Our target is the eukaryotic small ribosomal subunit protein uS9: MQQKRREPVQAVQVFGRKKTATAVAYCKRGNGLLKVNGRPLEQIEPKVLQYKLQEPLLLLGKEKFAGVDIRVRVSGGGHVAQIYAIRQAISKALVAFYQKYVDEASKKEIKDILVQYDRTLLVGDPRRCEPKKFGGPGARARYQKSYR

Our starting binder is a nanobody: QVQLVESGGGLVQAGGSLRLACIASGRTSGILIMAWFRQAPGKEREFVAAIFSSSGATYYGESVKGRFTISRDNAKNTVYLQMNRLKPEDTAVYFCAAIRRPERPIIYADAYDFWGQGTQVTVSS

This is the structural model for those sequences.
Amino acid sequence: MQQKRREPVQAVQVFGRKKTATAVAYCKRGNGLLKVNGRPLEQIEPKVLQYKLQEPLLLLGKEKFAGVDIRVRVSGGGHVAQIYAIRQAISKALVAFYQKYVDEASKKEIKDILVQYDRTLLVGDPRRCEPKKFGGPGARARYQKSYR
Amino acid sequence: QVQLVESGGGLVQAGGSLRLACIASGRTSGILIMAWFRQAPGKEREFVAAIFSSSGATYYGESVKGRFTISRDNAKNTVYLQMNRLKPEDTAVYFCAAIRRPERPIIYADAYDFWGQGTQVTVSS
């Protein structure tokens, strides 16, 4: 006798964090859906950081995500911090799902690619606070100097 | 060190096509991203397209999306930029760039460690 469509949903929940931003990712067996606060990933602002947000997809390829649905809720922090929190949450969710429901070899492959590229996709930035030790009138003045 | 050599630039009429090539040589192992940038006279370098060696995935600047295609021939260590439906606004020097580990946003030129000398593309009306 085969049991159909009655098995528990294969799912994991993880979080990503940057400064005060927190992103909670719920990843379940699915068909490649990826949403943040109910919106497609591509609608998240600012647009100049869209590639940063898409890094897990660009690094791993869409095929690694084709069997899961990932829904992210993000709150706190500013726009930049939220993007980093979201990308971490997505990365951790995929690794956790593969470890729990696929196999260790596939999980290791994914983890190694992500860590080689940017370790903060999976682990927290050891700096919890913004640096305040720049000369001059602070971070805004520094941004103006590096505009050119 | 890594050496990047572009080719395939030239003069073309509006609506036409060109295919640029970038051959990478030297210590090319570990390059994760290869990209094309362009620079029109008096302007800063503009991101055009990137390809990720880990997945083959591509990413495009908004001004060229749908018209340009970046691709890679792993056997030849060569990256291509197919440019279709060219406009006079596409006139620029096109640069190939590469990086092993980006520490800055990849759409900005200062993220890239290795650069070619560029190839001129001129689109006449």

The site we look at is mostly helical. The target offers a hydrophobic run, L58, L59 and L60, followed by G61 in a loop, along with Y51, Q54, I113, V115, Q116 and Y117. Numbering is sequential along each chain, with no antibody scheme applied. Every structure and outcome here is a model's prediction, and nothing has been measured. Each round is compared with the baseline, the best design so far. At the outset, the model cannot place the nanobody with confidence.

## Round 1

We begin with L32R + S54D + P105R, adding a charge to each of the binder's three binding loops, or CDRs. The old residues have no reliable contacts. The variant ranks lower. Its placement is also uncertain, so contacts offer no explanation.

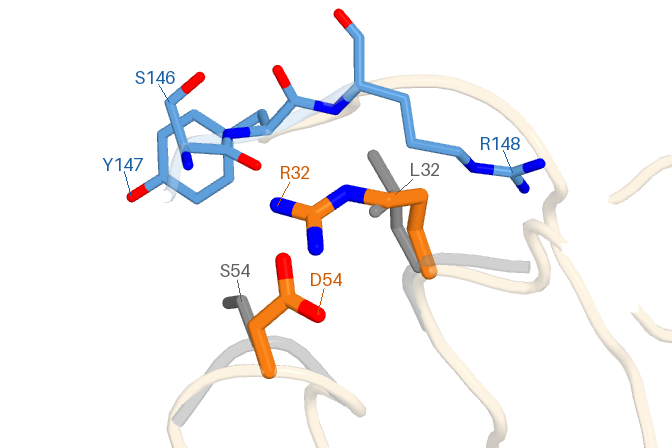
L32R and S54D near target S146, Y147 and R148, with the old binder overlaid on the new pose (old side chains gray, new ones orange, target residues blue). In every panel, a dashed line is a polar contact in that particular model; the text counts only contacts that most of the models share.

## Round 2

Next, S55A + Y59M removes a hydroxyl and an aromatic side chain from CDR2 of the unplaced starting design. By the model, this version is less likely to bind. It finds no settled position either.

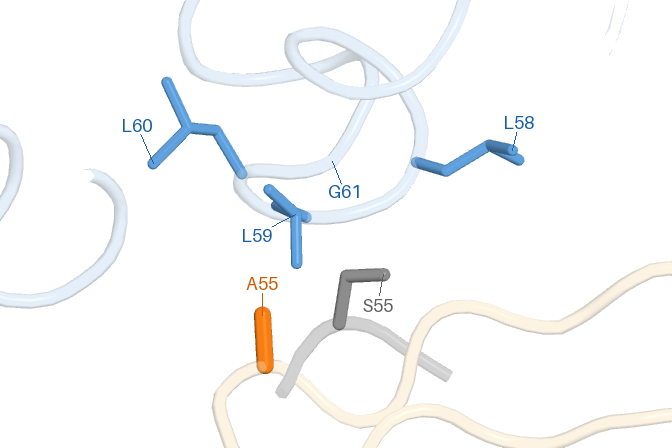
S55A beside target L58, L59, L60 and G61.

## Round 3

S54Q + P102I lengthens a polar side chain in CDR2 and replaces a proline in CDR3, neither with a known partner. It ranks lower, again without a trustworthy interface. We keep the starting sequence.

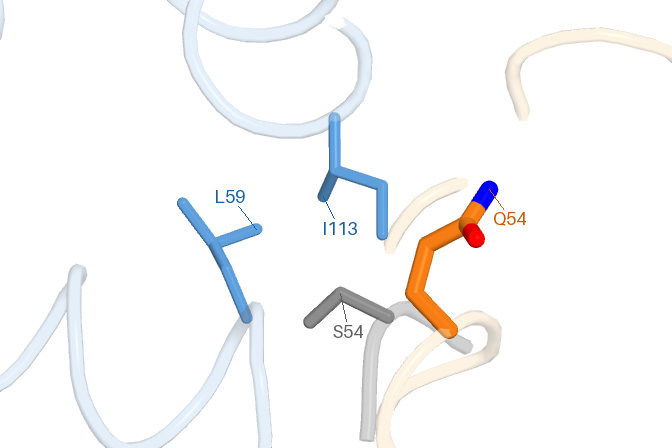
S54Q near target L59 and I113, with the old binder overlaid on the new pose.

## Round 4

Now take S54H + I106M + Y108S, one substitution in CDR2 and two in CDR3, still with no contacts to guide us. This design ranks far higher and becomes the baseline.

We now have an interface. Binder H54 rests against target I113, and binder M106 against target Y51, while S108 has no consistent partner. Anchoring two loops may settle the nanobody, though we cannot credit any single substitution.

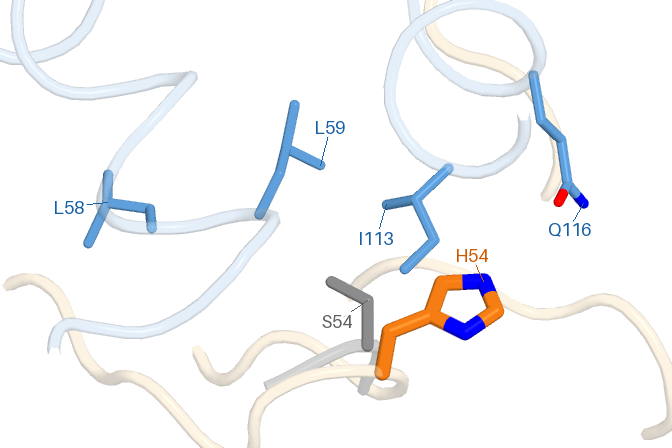
S54H among target L58, L59, I113 and Q116.

## Round 5

I33V + I107R shortens a binder residue that grazes target Y117 and puts a charge on one that lies against target Y51. The variant ranks far lower, and its placement becomes unreliable. Arginine may be a poor replacement for compact hydrocarbon beside that ring, but the valine could also contribute.

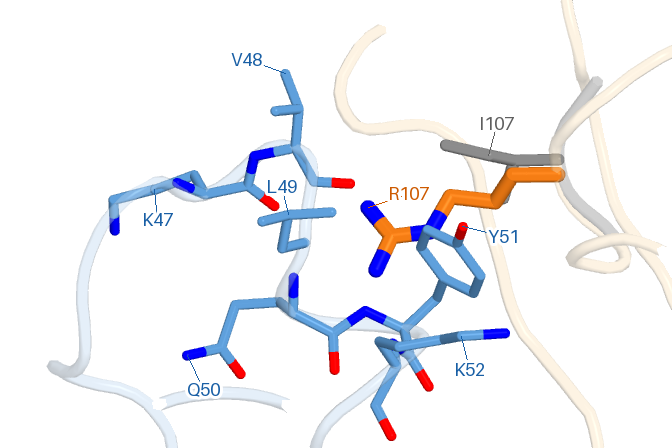
I107R near target K47 through K52, with the variant overlaid on the earlier pose.

## Round 6

Consider S55D + I107M. Binder S55 hydrogen-bonds to the backbone of target L58, and binder I107 meets target Y51. The model finds this variant far less likely to bind and cannot settle on a pose. One possible reason is that charged aspartate cannot donate a hydrogen bond as serine can, although methionine's share is unknown.

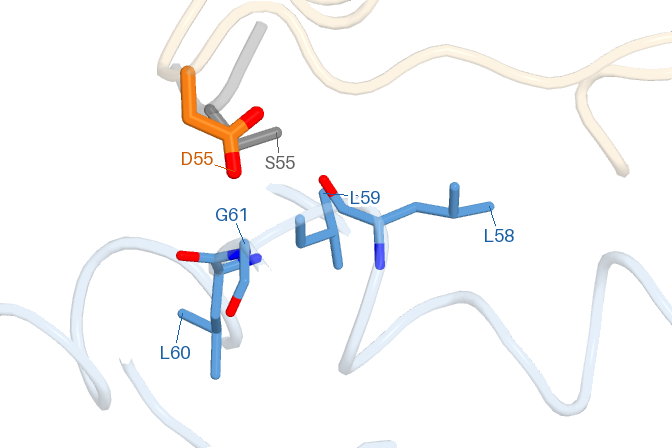
S55D near target L58 through G61, with the variant overlaid on the earlier pose.

## Round 7

E103G + I107L removes a glutamate with no steady partner and moves the branch point of the side chain against target Y51. It ranks higher, and we carry both substitutions forward.

Binder G103 makes a backbone-to-backbone hydrogen bond with target Y117. Binder L107 keeps the Y51 contact, although binder P105 loses its packing there. Glycine's flexibility may let the loop approach, or leucine may simply fit better.

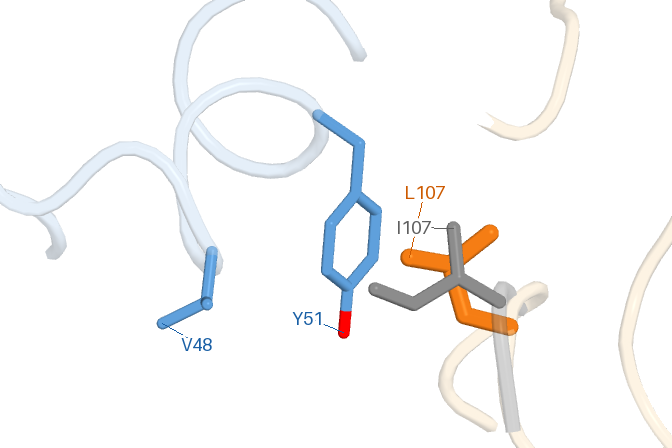
I107L beside target V48 and Y51.

## Round 8

Here we have F52W + Y59F + L107P. Binder F52 covers target L58 and L59, binder Y59 spans target Y51 and L58, and binder L107 also touches Y51. The result ranks lower.

All those contacts persist, and binder F59 adds target Q50. Elsewhere, however, binder L32 loses target Q116 and Y117. Reshaping one side of the interface may cost contact on the other.

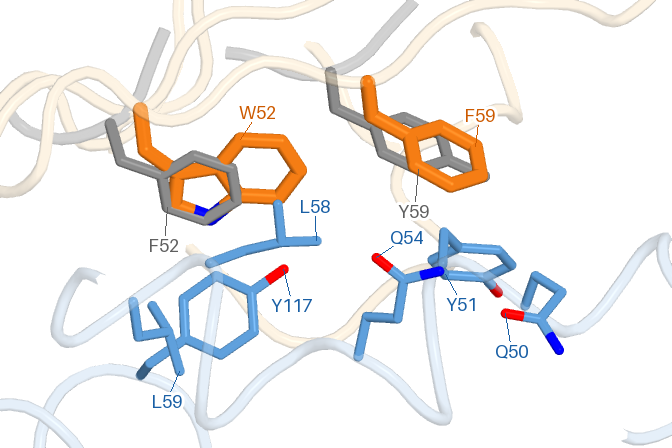
Y59F and F52W with target Q50, Y51, Q54, L58, L59 and Y117.

## Round 9

I99V + G103S trims a binder residue with no stable target contact and replaces the glycine bonded to the backbone of target Y117. By the model, this design is far more likely to bind, and it is our new baseline.

Neither new residue holds a steady contact, so that hydrogen bond is gone. The gains lie elsewhere: the backbones of binder G30 and R100 hydrogen-bond to target Q116, and binder L32 reaches target L59. This suggests an indirect effect through loop shape.

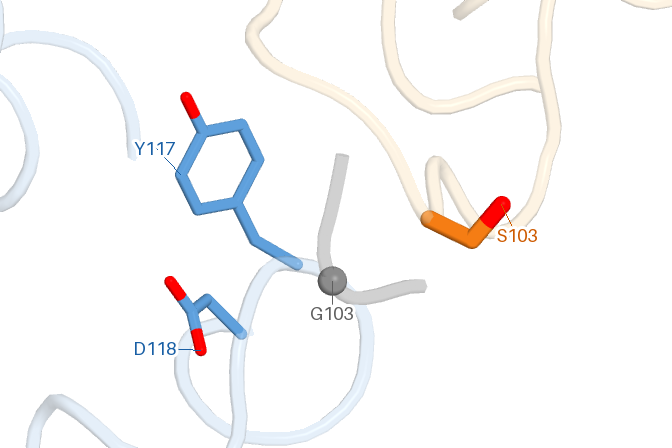
G103S near target Y117 and D118.

## Round 10

With H54M + R101T, we change the binder residues lying against target I113 and Q116, respectively. The variant ranks far lower, with no dependable pose. Histidine's flat ring, arginine's long reach, or both may supply packing that the replacements cannot.

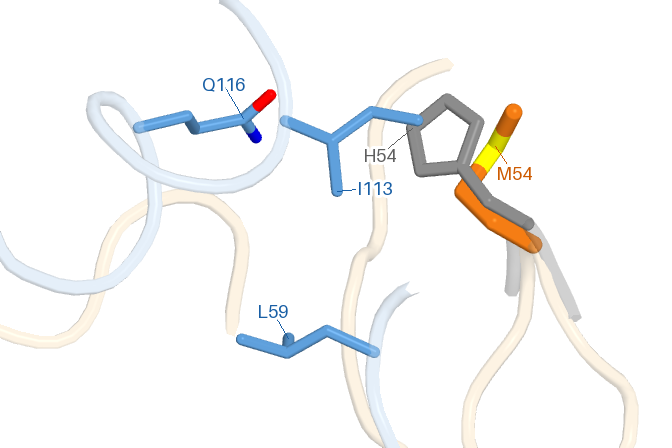
H54M among target L59, I113 and Q116.

## Round 11

Next comes S55Y + Y59M + L107W. Binder S55 bonds to the target's L58 backbone and touches its L60. Binder Y59 contacts target Y51 and L58, and binder L107 shares Y51. This combination ranks far lower, and the model no longer places it reliably. The two large new rings may crowd the interface, while a packing ring is lost at position 59.

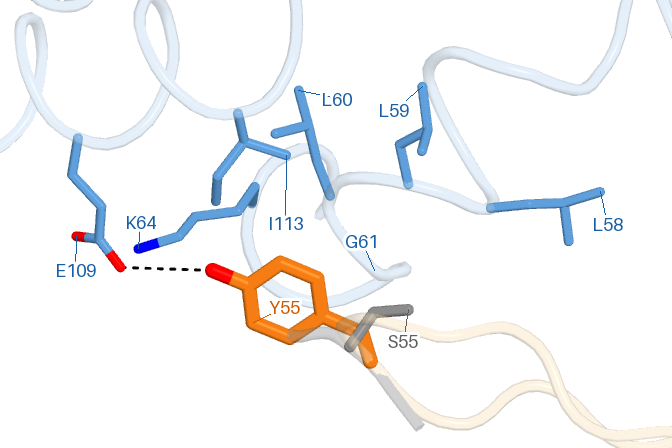
S55Y with target L58 through G61, K64, E109 and I113.

## Round 12

F52P + S55A + R101E alters the binder's ring on target L58 and L59, its hydroxyl at the L58 backbone, and its arginine against target Q116. Binding is far less likely, by the model, and no clear pose emerges. Lost aromatic packing, a lost hydrogen bond and a reversed charge are all plausible causes.

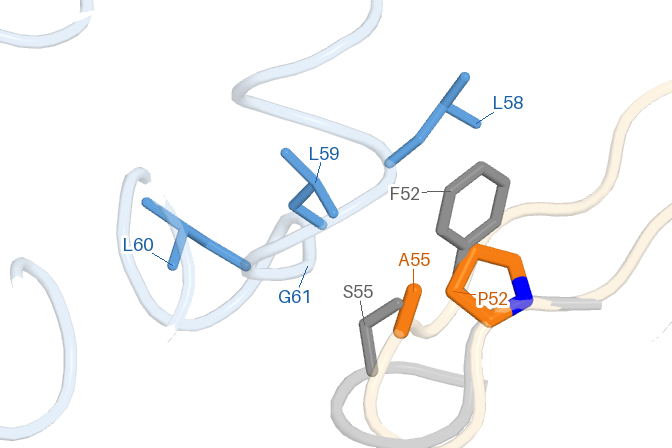
S55A and F52P near target L58 through G61, with the variant overlaid on the earlier pose.

## Round 13

P105S + M106L + L107R rewrites the CDR3 stretch facing target Y51, which the proline brushes and the other two press against. It ranks far lower, with an uncertain placement. As in round 5, arginine at 107 may disrupt nonpolar packing, though again it does not come alone.

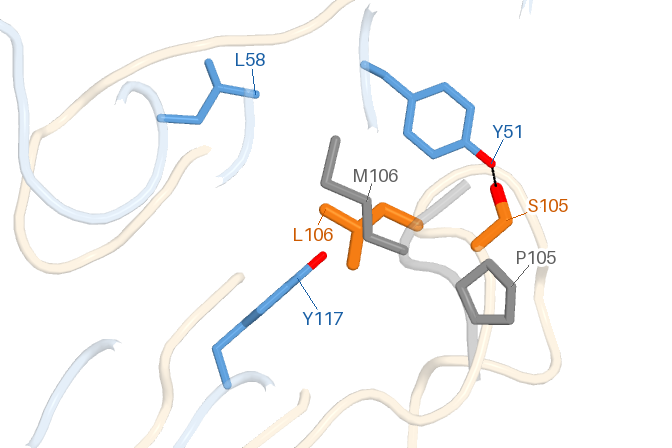
M106L and P105S with target Y51, L58 and Y117.

## Round 14

I33V + S55W shrinks the binder isoleucine now resting on target Y117 and enlarges the serine beside target L58 and L60. The model rates it far less likely to bind and loses confidence in the pose. Every replacement of binder S55 so far, small or large, appears in a lower-ranking design. That hints at a need for its small hydroxyl side chain, but I33V has also accompanied a fall before.

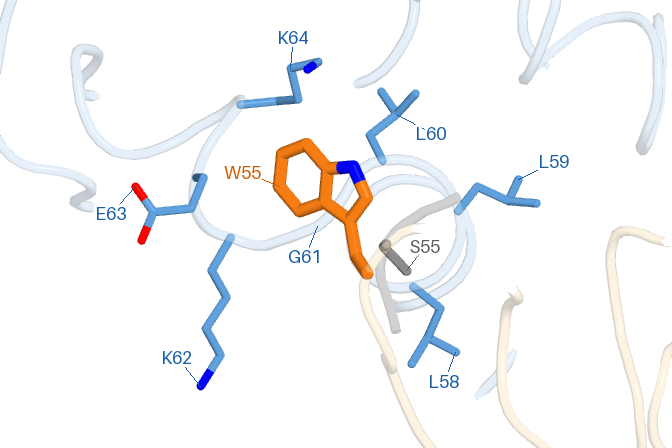
S55W near target L58 through K64, with the variant overlaid on the earlier pose.

## Round 15

In A57Y + P105M + L107M, the old alanine sits on target L58, the proline skims target Y51, and the leucine lies against that same ring. The variant ranks far lower.

Yet binder Y57 touches target L57, L58, G61 and K62 and hydrogen-bonds to the K62 backbone, while both new methionines meet target Y51. These contacts do not explain the drop.

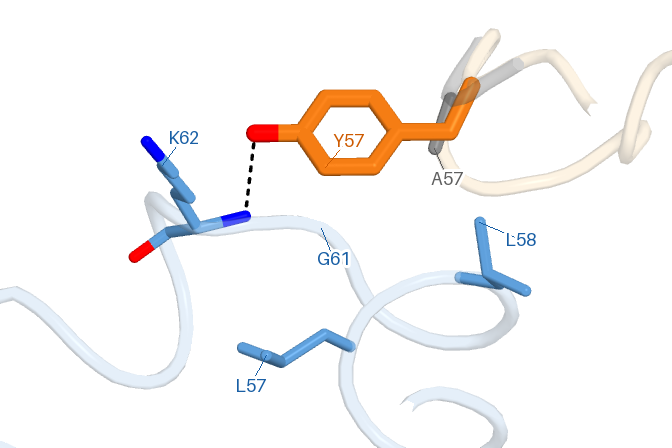
A57Y with target L57, L58, G61 and K62.

## Round 16

A57S + R101L adds a hydroxyl to the binder residue on target L58 and removes the charge from the one on target Q116. This pair ranks far lower.

The nanobody shifts: its S57 now meets target Y117, and its L101 only grazes target L58 and K62. Binder G30 and L32 lose target Q116, and binder I33 loses target Y117. Losing these CDR1 contacts probably contributes.

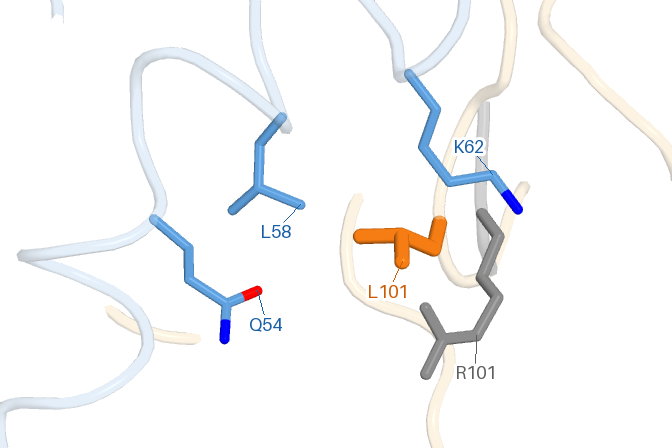
R101L near target Q54, L58 and K62, with the old binder overlaid on the new pose.

## What the predictions favor

The best design overall comes from round 9: QVQLVESGGGLVQAGGSLRLACIASGRTSGILIMAWFRQAPGKEREFVAAIFSHSGATYYGESVKGRFTISRDNAKNTVYLQMNRLKPEDTAVYFCAAVRRPSRPMLSADAYDFWGQGTQVTVSS

It carries S54H + I99V + E103S + I106M + I107L + Y108S, ranks far higher than the start, and has a confidently predicted interface.

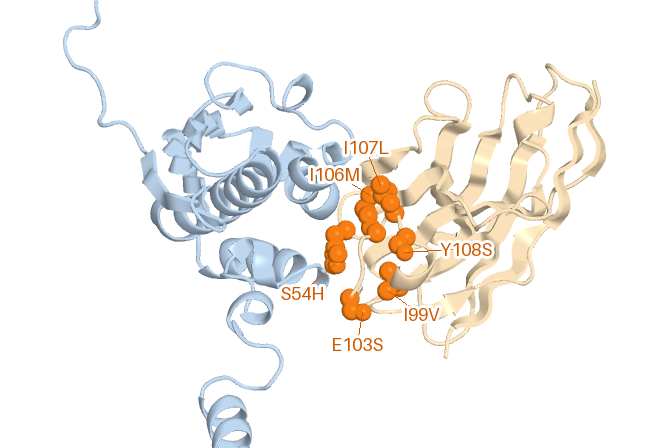
The whole final complex, with the target pale blue, the binder pale orange, and side chains that differ from the start as orange spheres.

So what does this target want? The predictions favor covering its hydrophobic patch with CDR2: aromatic F52 and Y59 and small A57 gather on target L58, and the binder's H54 ring lies on target I113. At binder position 55, they favor a small hydrogen-bonding serine against the target backbone.

Around target Y51, they favor nonpolar side chains, specifically binder M106 and L107. Target Y117 takes nonpolar packing from binder L32, I33 and P102. Target Q116 takes the long side chain of binder R101 and backbone hydrogen bonds from binder G30 and R100. Those bonds appear with V99 and S103, so residues without steady contacts deserve attention too.

The predictions disfavor designs that replace binder S55 or R101, shorten I33, or put arginine or tryptophan at 107, although none of these substitutions is tested alone. Nor do they reliably reward extra contacts. They favor a binder that holds Y51, the leucine patch and the Q116–Y117 pair of the target all at once.